The target was a Tctex-type dynein light chain from Cyclophyllidea, an order of tapeworms; the sequence used may represent a single domain. The site spanned a face of its β-sheet, an adjacent helix and neighbouring loops, and the binder was a 68-residue miniprotein. All structures and binding outcomes described here were computed, and none was measured in an assay.

Target sequence: MYGRNDYRGDEVSFEVIHKSSKRGSERRFMDESERRTTFVVDEVTNIVKESIENNIGSSSYVHTKVPQWTSTIVEQILNQLTKLGKPFKYIVTCVIMQKCGAGLHTASSCYWDNSTDGSCTVKWENKSMYFIVTVFGLAI

Starting binder sequence: MTFEERRKEILESGGELLEEKLKHSSVLLQFKEDGTANIYIYKKEDDEEPSIFISDVANPEIIKKHFQ

Here is the predicted structure of the unmutated complex.
């Protein structure tokens, strides 16, 4: 939570308050030194996807495993983000939803006014589950 | 509620609180009796609302360990 407030059968909803952040839409090239101190979305996305794939893969939804899966994935992502050695504190939320025929559509946007803070939301799925993982990087 | 008002509210409620002032943000982690946590992230401490609010996080000990 992730903020898992309620679970009500087919679809789980919860309240997350976001302020928009503007991603750079212009073509901008970063040198290697700059990349070592910035929040690089591609890098974070790969860390998130690898953690989910390694822990979940093609597993079927099992309600009693969800707390353990969530904890393991979040901790693994945080450990890998910390190994990047970048000047950030990280917050990771993970939502796991069983597929039940209703589908899942999400959208989000964030605006970080002239700051080096960043965020990244990753959607992952297999045959029986959706995962929504958000990473916030708060510059130190 | 501004950052300081929220901080006081959490402390007056008797809940456990961690706070961190970072380069571009100020953070409050409220650990609740039900075993969940709320996360308040303020870009400006005088804003009347946090820029990011994440409620009822189920794994607060992991965030606490890595955030400190």
């Amino acid at each position: 939570m992730y903020g898992r407030n309620d679970y009500r059968g087919d679809e789980v909803s919860f309240e997350v308050i976001h302020k928009s952040s503007k991603r750079g839409s212009e073509r901008r090239f970063m040198d290697e030194s700059e990349r070592r101190t910035t929040f690089v979305v591609d890098e974070v996305t790969n860390i998130v996807k690898e953690s989910i794939e390694n822990n979940i893969g093609s597993s079927s939804y099992v309600h009693t495993k969800v707390p353990q899966w969530t904890s393991t994935i979040v901790e693994q992502i945080l450990n890998q983000l910390t190994k990047l050695g970048k000047p950030f504190k990280y917050i990771v939320t993970c939502v796991i939803m069983q597929k039940c025929g209703a589908g899942l559509h999400t959208a989000s946007s964030c605006y970080w006014d002239n700051s080096t803070d960043g965020s990244c939301t990753v959607k992952w799925e297999n045959k029986s589950m959706y995962f929504i993982v958000t990473v916030f990087g708060l510059a130190i | 509620m501004t950052f300081e008002e929220r901080r006081k509210e959490i402390l007056e409620s008797g809940g456990e609180l961690l706070e961190e002032k970072l380069k571009h943000s100020s953070v409050l982690l409220q650990f609740k009796e039900d075993g969940t946590a709320n996360i308040y992230i303020y870009k400006k401490e005088d804003d009347e609302e946090p820029s990011i609010f994440i409620s009822d996080v189920a794994n607060p000990e992991i965030i606490k360990k890595h955030f400190q």

In the starting model, binder residues L22, I39, I41, I52, I54 and F67 lay against a largely nonpolar sheet surface that included target I91, T93, F136 and L138. The binder's second helix met the target helix bearing S71, E75 and L78, while binder K23 and H24 reached the target's C-terminus and the loop around T116. Each variant was made from, and compared with, the best design so far, termed the template. Changes always refer to binder residues.

For L22→W + P50→V + I54→M + D56→W, predicted binding fell sharply. Loop residue L22 had rested on target K89 and L138, and I54, in the fourth strand, on target T93 and F136; P50 and D56 had no steady partners. The variant could not be placed on the target with confidence. A bulky indole at 22 or a flexible methionine at 54 may have disturbed the fit, but neither was tested alone.

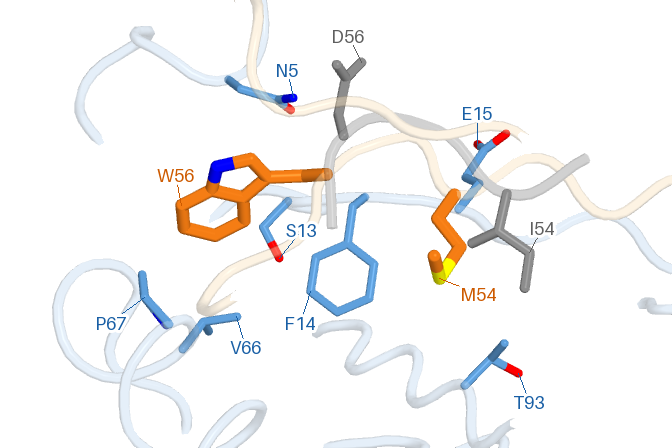
D56→W and I54→M near target F14, E15 and T93, with old side chains in gray, new ones in orange and target residues in blue. Here and below, any dashes link polar atoms that lie close in one sampled model; the text counts only contacts that most of the models share.

Variant F53→W + S55→L + D56→R behaved in the prediction as a severely compromised binder. None of these fourth-strand residues had touched the target steadily, so lost contacts did not explain the result. All became larger and the charge at 56 was reversed, which may have altered how the strand sat. No reliable pose emerged.

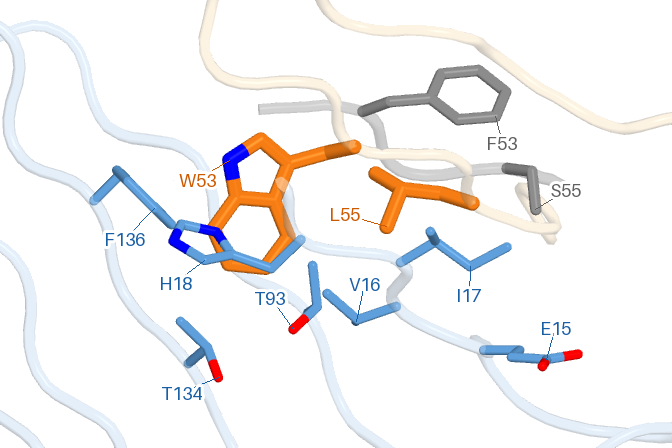
F53→W and S55→L beside target E15, V16, I17 and F136.

With K23→V + S25→G + F53→E + V57→F, modelled binding became much worse, and the binder's position was uncertain. K23 had formed a main-chain hydrogen bond with target A139 and lain against target A139 and I140. S25 had only grazed target D117 and L138, and F53 and V57 had no stable contact. Valine branches close to the backbone and glycine adds flexibility, so together they may have unsettled the loop.

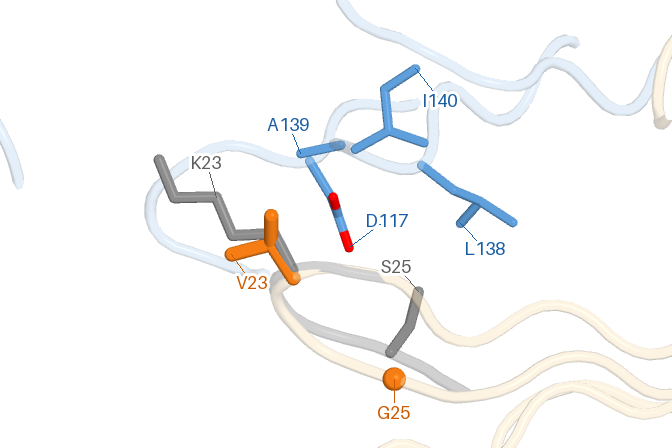
K23→V and S25→G near target D117, L138, A139 and I140.

For L22→I + E49→G + I54→W + D56→F, the computed direction was steeply downward. Binder E49 and D56 had been free of steady contacts, whereas L22 and I54 had covered target L138 and F136, respectively. The replacements at 22 and 54 were still hydrophobic, which suggested that shape might matter as well, although no trustworthy complex was available to show this.

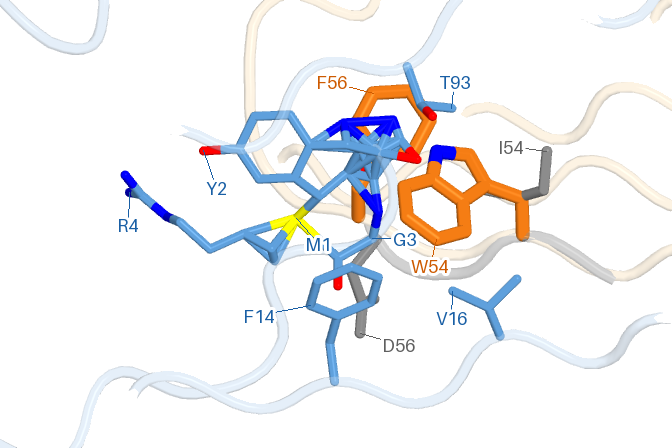
I54→W and D56→F, laid onto the template's pose, near target F14, V16 and T93.

Variant K23→M + D56→L + H66→G was predicted to be a far poorer binder and found no well-defined pose. H66, in the second helix, had lain against target L78 and N79 and hydrogen-bonded to the latter. Glycine removes that side chain and tends to destabilize helices, a plausible cost. The contributions of methionine beside the target's C-terminus and of leucine at the noncontacting position 56 could not be separated from it.

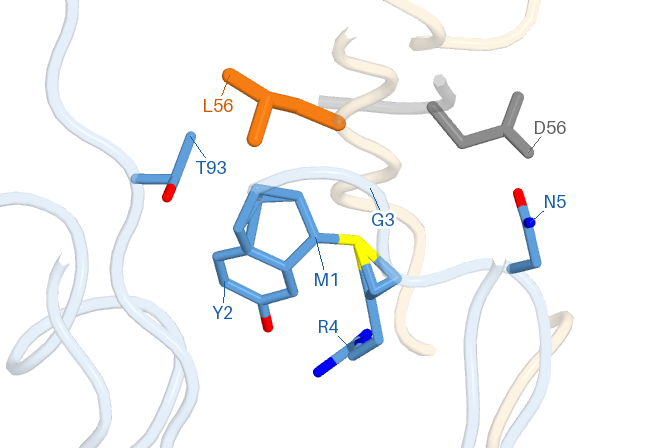
D56→L, laid onto the template's pose, near the target's N-terminal residues and T93.

On introducing S25→Y + I54→V + H66→D, predicted binding worsened. Valine offered less nonpolar surface than isoleucine for target T93 and F136, aspartate put a short, charged group where histidine had met target L78, and tyrosine added bulk at a marginal loop contact. Any of these could have contributed, and the new contacts could not be established.

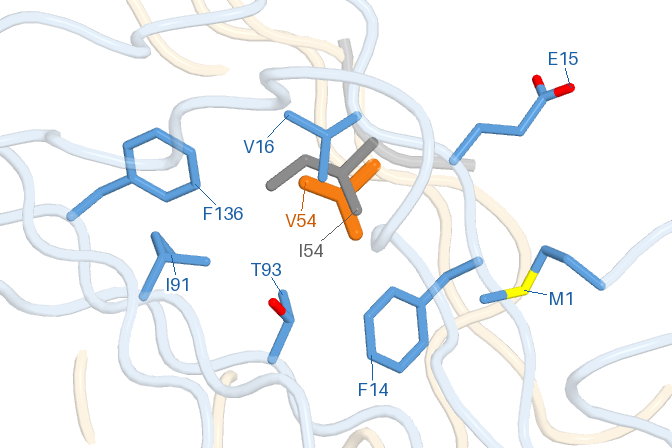
I54→V near target I91, T93 and F136.

For K23→L + F53→Q + I62→L, predicted binding rose. L23 preserved the backbone bond to target A139 and the contacts with target A139 and I140, so these did not require a positive charge. Q53 lightly brushed target E15. Position 62 moved from target S71 and E75 to V74 and E75, giving leucine, a good helix former, a nonpolar partner. Binder H66 also gained contact with target K89 and Y90, including a hydrogen bond to the Y90 backbone. Better seating of the helix was a reasonable inference, though no single change could be credited. This variant became the template.

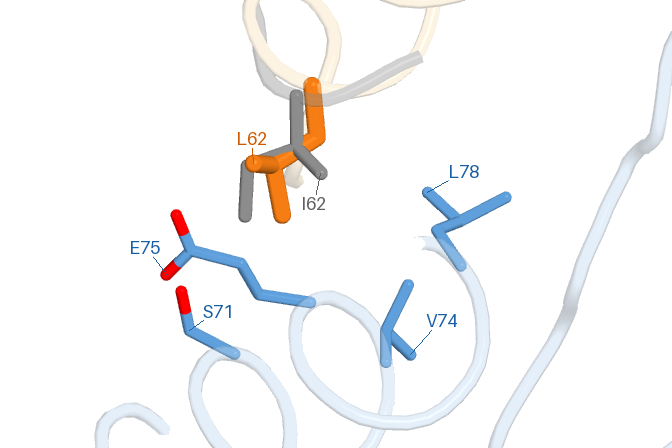
I62→L against target S71, V74, E75 and L78.

Variant H24→N + L29→F + S55→R + P60→A behaved as an improved binder in the model. N24 retained the hydrogen bond to target T116 while giving up histidine's packing against target S115 and T116. F29, in the second strand, reached target I91, which leucine had not steadily done. R55 lost serine's faint contact with target S13 and F14, and position 60 remained without a partner. The pose shifted: binder V57 met target T93, binder H66 gained a backbone hydrogen bond with target K89, and binder L22 left K89. The added packing on the sheet may have helped, and all four changes were carried forward.

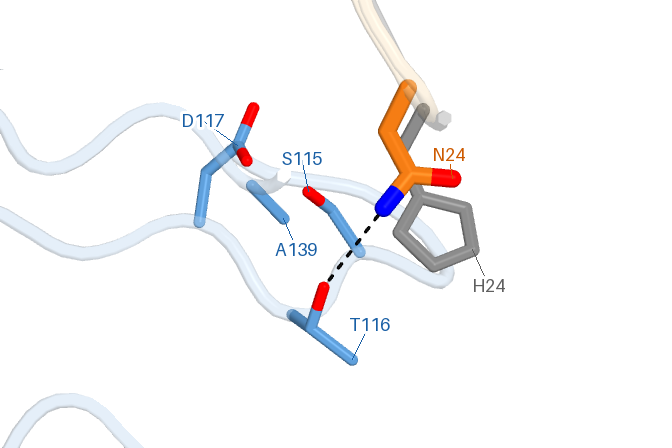
H24→N beside target S115, T116 and D117.

With I52→L + L62→Y + F67→I, computed binding deteriorated greatly. L52 kept target W112 and F136 but lost C110. Y62 hydrogen-bonded to target E75 but no longer touched V74. Whereas F67 had spread across target K89, Y90 and I91, I67 only skimmed K89. The binder also moved, losing the contact of V57 with target T93 and the backbone bond of H66 with target K89. The new polar bond evidently did not make up for these losses.

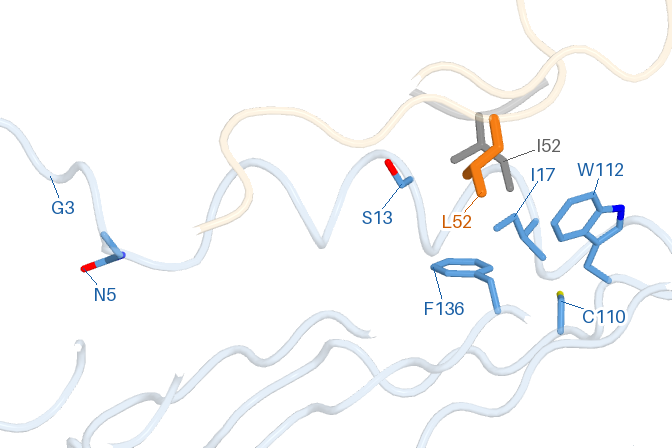
I52→L near target C110, W112 and F136.

For V57→R + L62→E + F67→Y, predicted binding dropped heavily, leaving no dependable pose. Arginine replaced a compact side chain resting on target T93, and glutamate introduced a negative charge where leucine had met target V74 and the acidic E75. Tyrosine kept the ring at 67 but added a hydroxyl near target I91. Repulsion and the cost of burying polar groups were both possible causes.

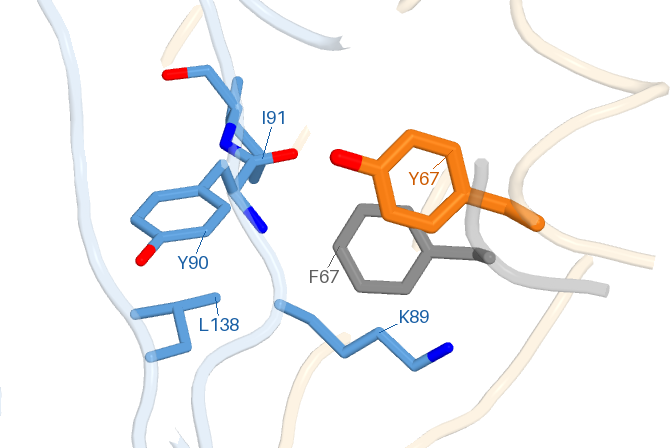
F67→Y, laid onto the template's pose, near target K89, Y90, I91 and L138.

Variant K43→F + E49→F + N59→R + L62→V was modelled as a much weaker binder, with no secure placement. In the template, loop residue K43 lay against target W112, hydrogen-bonded to target S115 and formed a salt bridge with target D117; phenylalanine could supply neither polar interaction. Valine shortened the side chain facing target V74 and E75, arginine enlarged the one beside target S71, and position 49 had no contact to lose.

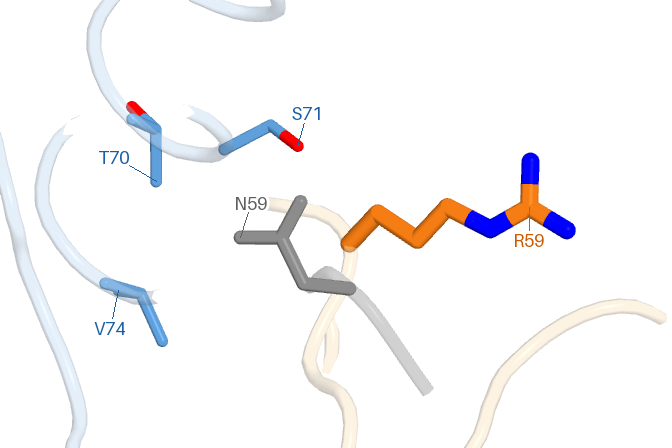
N59→R, laid onto the template's pose, near target T70, S71 and V74.

After L23→K + K43→E + Q53→F + H66→N, predicted binding declined. K23 made the same contacts as leucine, and F53 gained packing on target I17. E43 still touched target W112 but lost the bonds to S115 and D117, instead hydrogen-bonding to the backbone of target D113, close to its like charge. N66 kept only target L78, losing the links to K89 and Y90. In the shifted pose, binder L22 regained target K89, binder N24 met target N114 and binder D47 paired with target K19. The losses at 43 and 66 probably outweighed these gains.

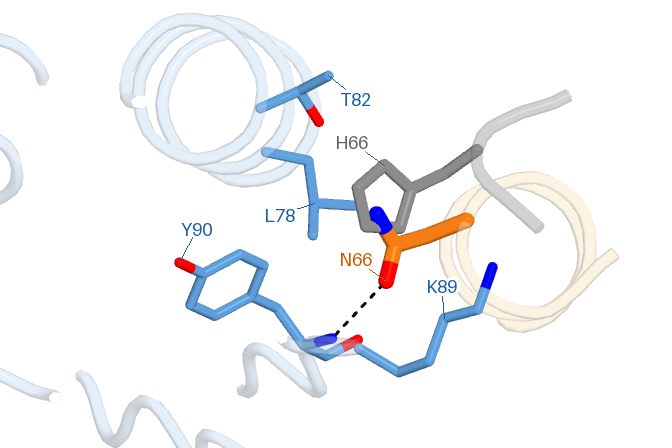
H66→N near target L78, T82, K89 and Y90.

For G15→N + E20→R + A58→S + K65→A, the predicted direction was upward. Positions 15, 20 and 65 had no steady contact before or after, the initial salt bridge between binder K65 and target E75 having already lapsed. Loop residue S58 just reached target T70. The pose adjusted so that binder F67 also lay against target L138. The changed residues' own contacts explained little, which suggested an indirect effect, and the variant became the template.

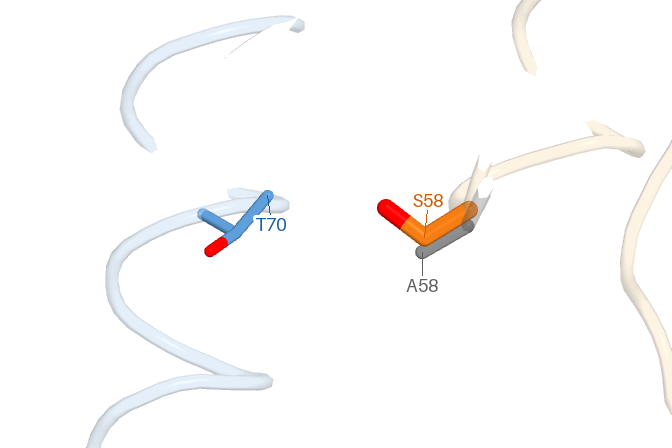
A58→S beside target T70.

Variant V27→I + S51→P + L62→S + F67→M behaved in the calculation as a badly compromised binder whose pose was unresolved. The main chain of S51 had hydrogen-bonded to that of target K19, and proline, lacking an amide hydrogen, is poorly suited to such strand pairing. Serine removed most of the side chain lying on target E75, and methionine replaced the ring spanning target K89, Y90, I91 and L138. V27 had made only slight contact with target L138.

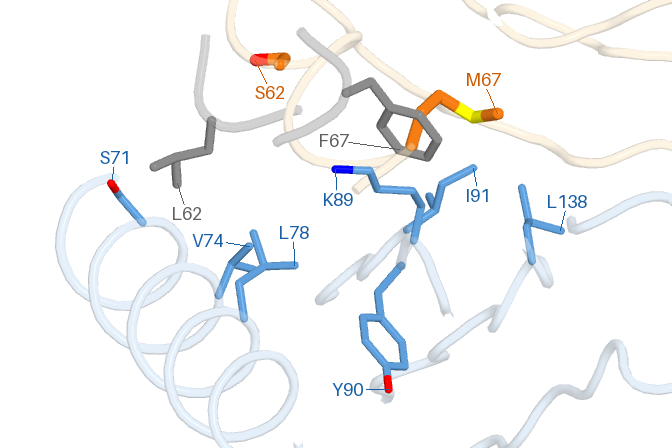
F67→M and L62→S, laid onto the template's pose, near target V74, L78, K89 and I91.

With L23→F + H66→F + F67→I, expected binding worsened greatly, and no convincing complex formed. Phenylalanine at 66 kept a ring for target L78, K89 and Y90, but one unable to hydrogen-bond as histidine can. Isoleucine again removed the broad aromatic face at 67, while F23 added bulk where leucine had met target A139 and I140. The individual costs remained unknown.

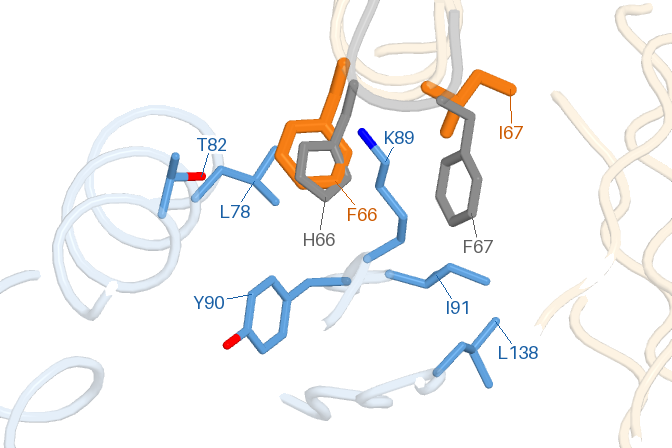
H66→F and F67→I, laid onto the template's pose, near target L78, K89, Y90 and I91.

For L22→E + S25→D + I41→T + F67→I, predicted binding fell steeply, without a reliable pose. L22, third-strand I41 and F67 had all covered target L138, so the changes probably left its surroundings more polar and less well filled. D25 also placed an acid at a position that had grazed the acidic target D117.

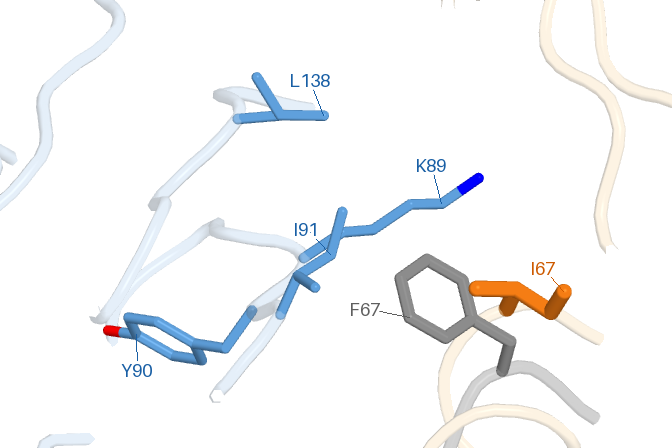
F67→I near target K89, Y90, I91 and L138.

The best design overall combined K23→L + F53→Q + I62→L, then H24→N + L29→F + S55→R + P60→A, and finally G15→N + E20→R + A58→S + K65→A. It was predicted to bind far better than the starting design, with a confidently modelled interface.

Final binder sequence: MTFEERRKEILESGNELLERKLLNSSVLFQFKEDGTANIYIYKKEDDEEPSIQIRDVSNAELIKAHFQ

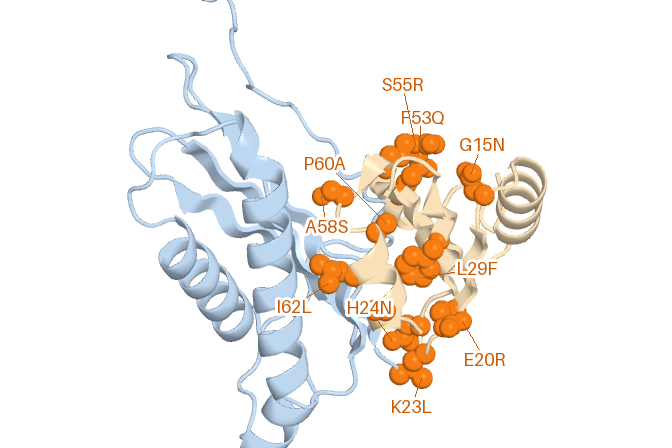
The final complex, with the target in pale blue, the binder in pale orange and side chains differing from the start as orange spheres.

Because changes were always made in groups, preferences at single positions remained inferences. The predictions favored nonpolar coverage of the target's sheet: binder L22 and I41 on target L138, I39 on I91, I52 and I54 on F136, and V57 on T93. In the binder's second helix they favored leucine at 62 against target E75, histidine at 66 against target L78, K89 and Y90, and phenylalanine at 67 across target K89, Y90, I91 and L138. Every variant that replaced H66 or F67 fared worse.

Around this core, the models favored main-chain hydrogen bonds from binder L23 to target A139, S51 to K19 and Q53 to I17, together with a hydrogen-bonding side chain at binder 24 for target T116 and a positive one at 43 for target D117. Features to avoid, on this evidence, were acids facing target E75 or the D113–D117 loop, polar groups against target L138, proline in the pairing strand, resized side chains at binder 54, and bulky replacements for binder D56.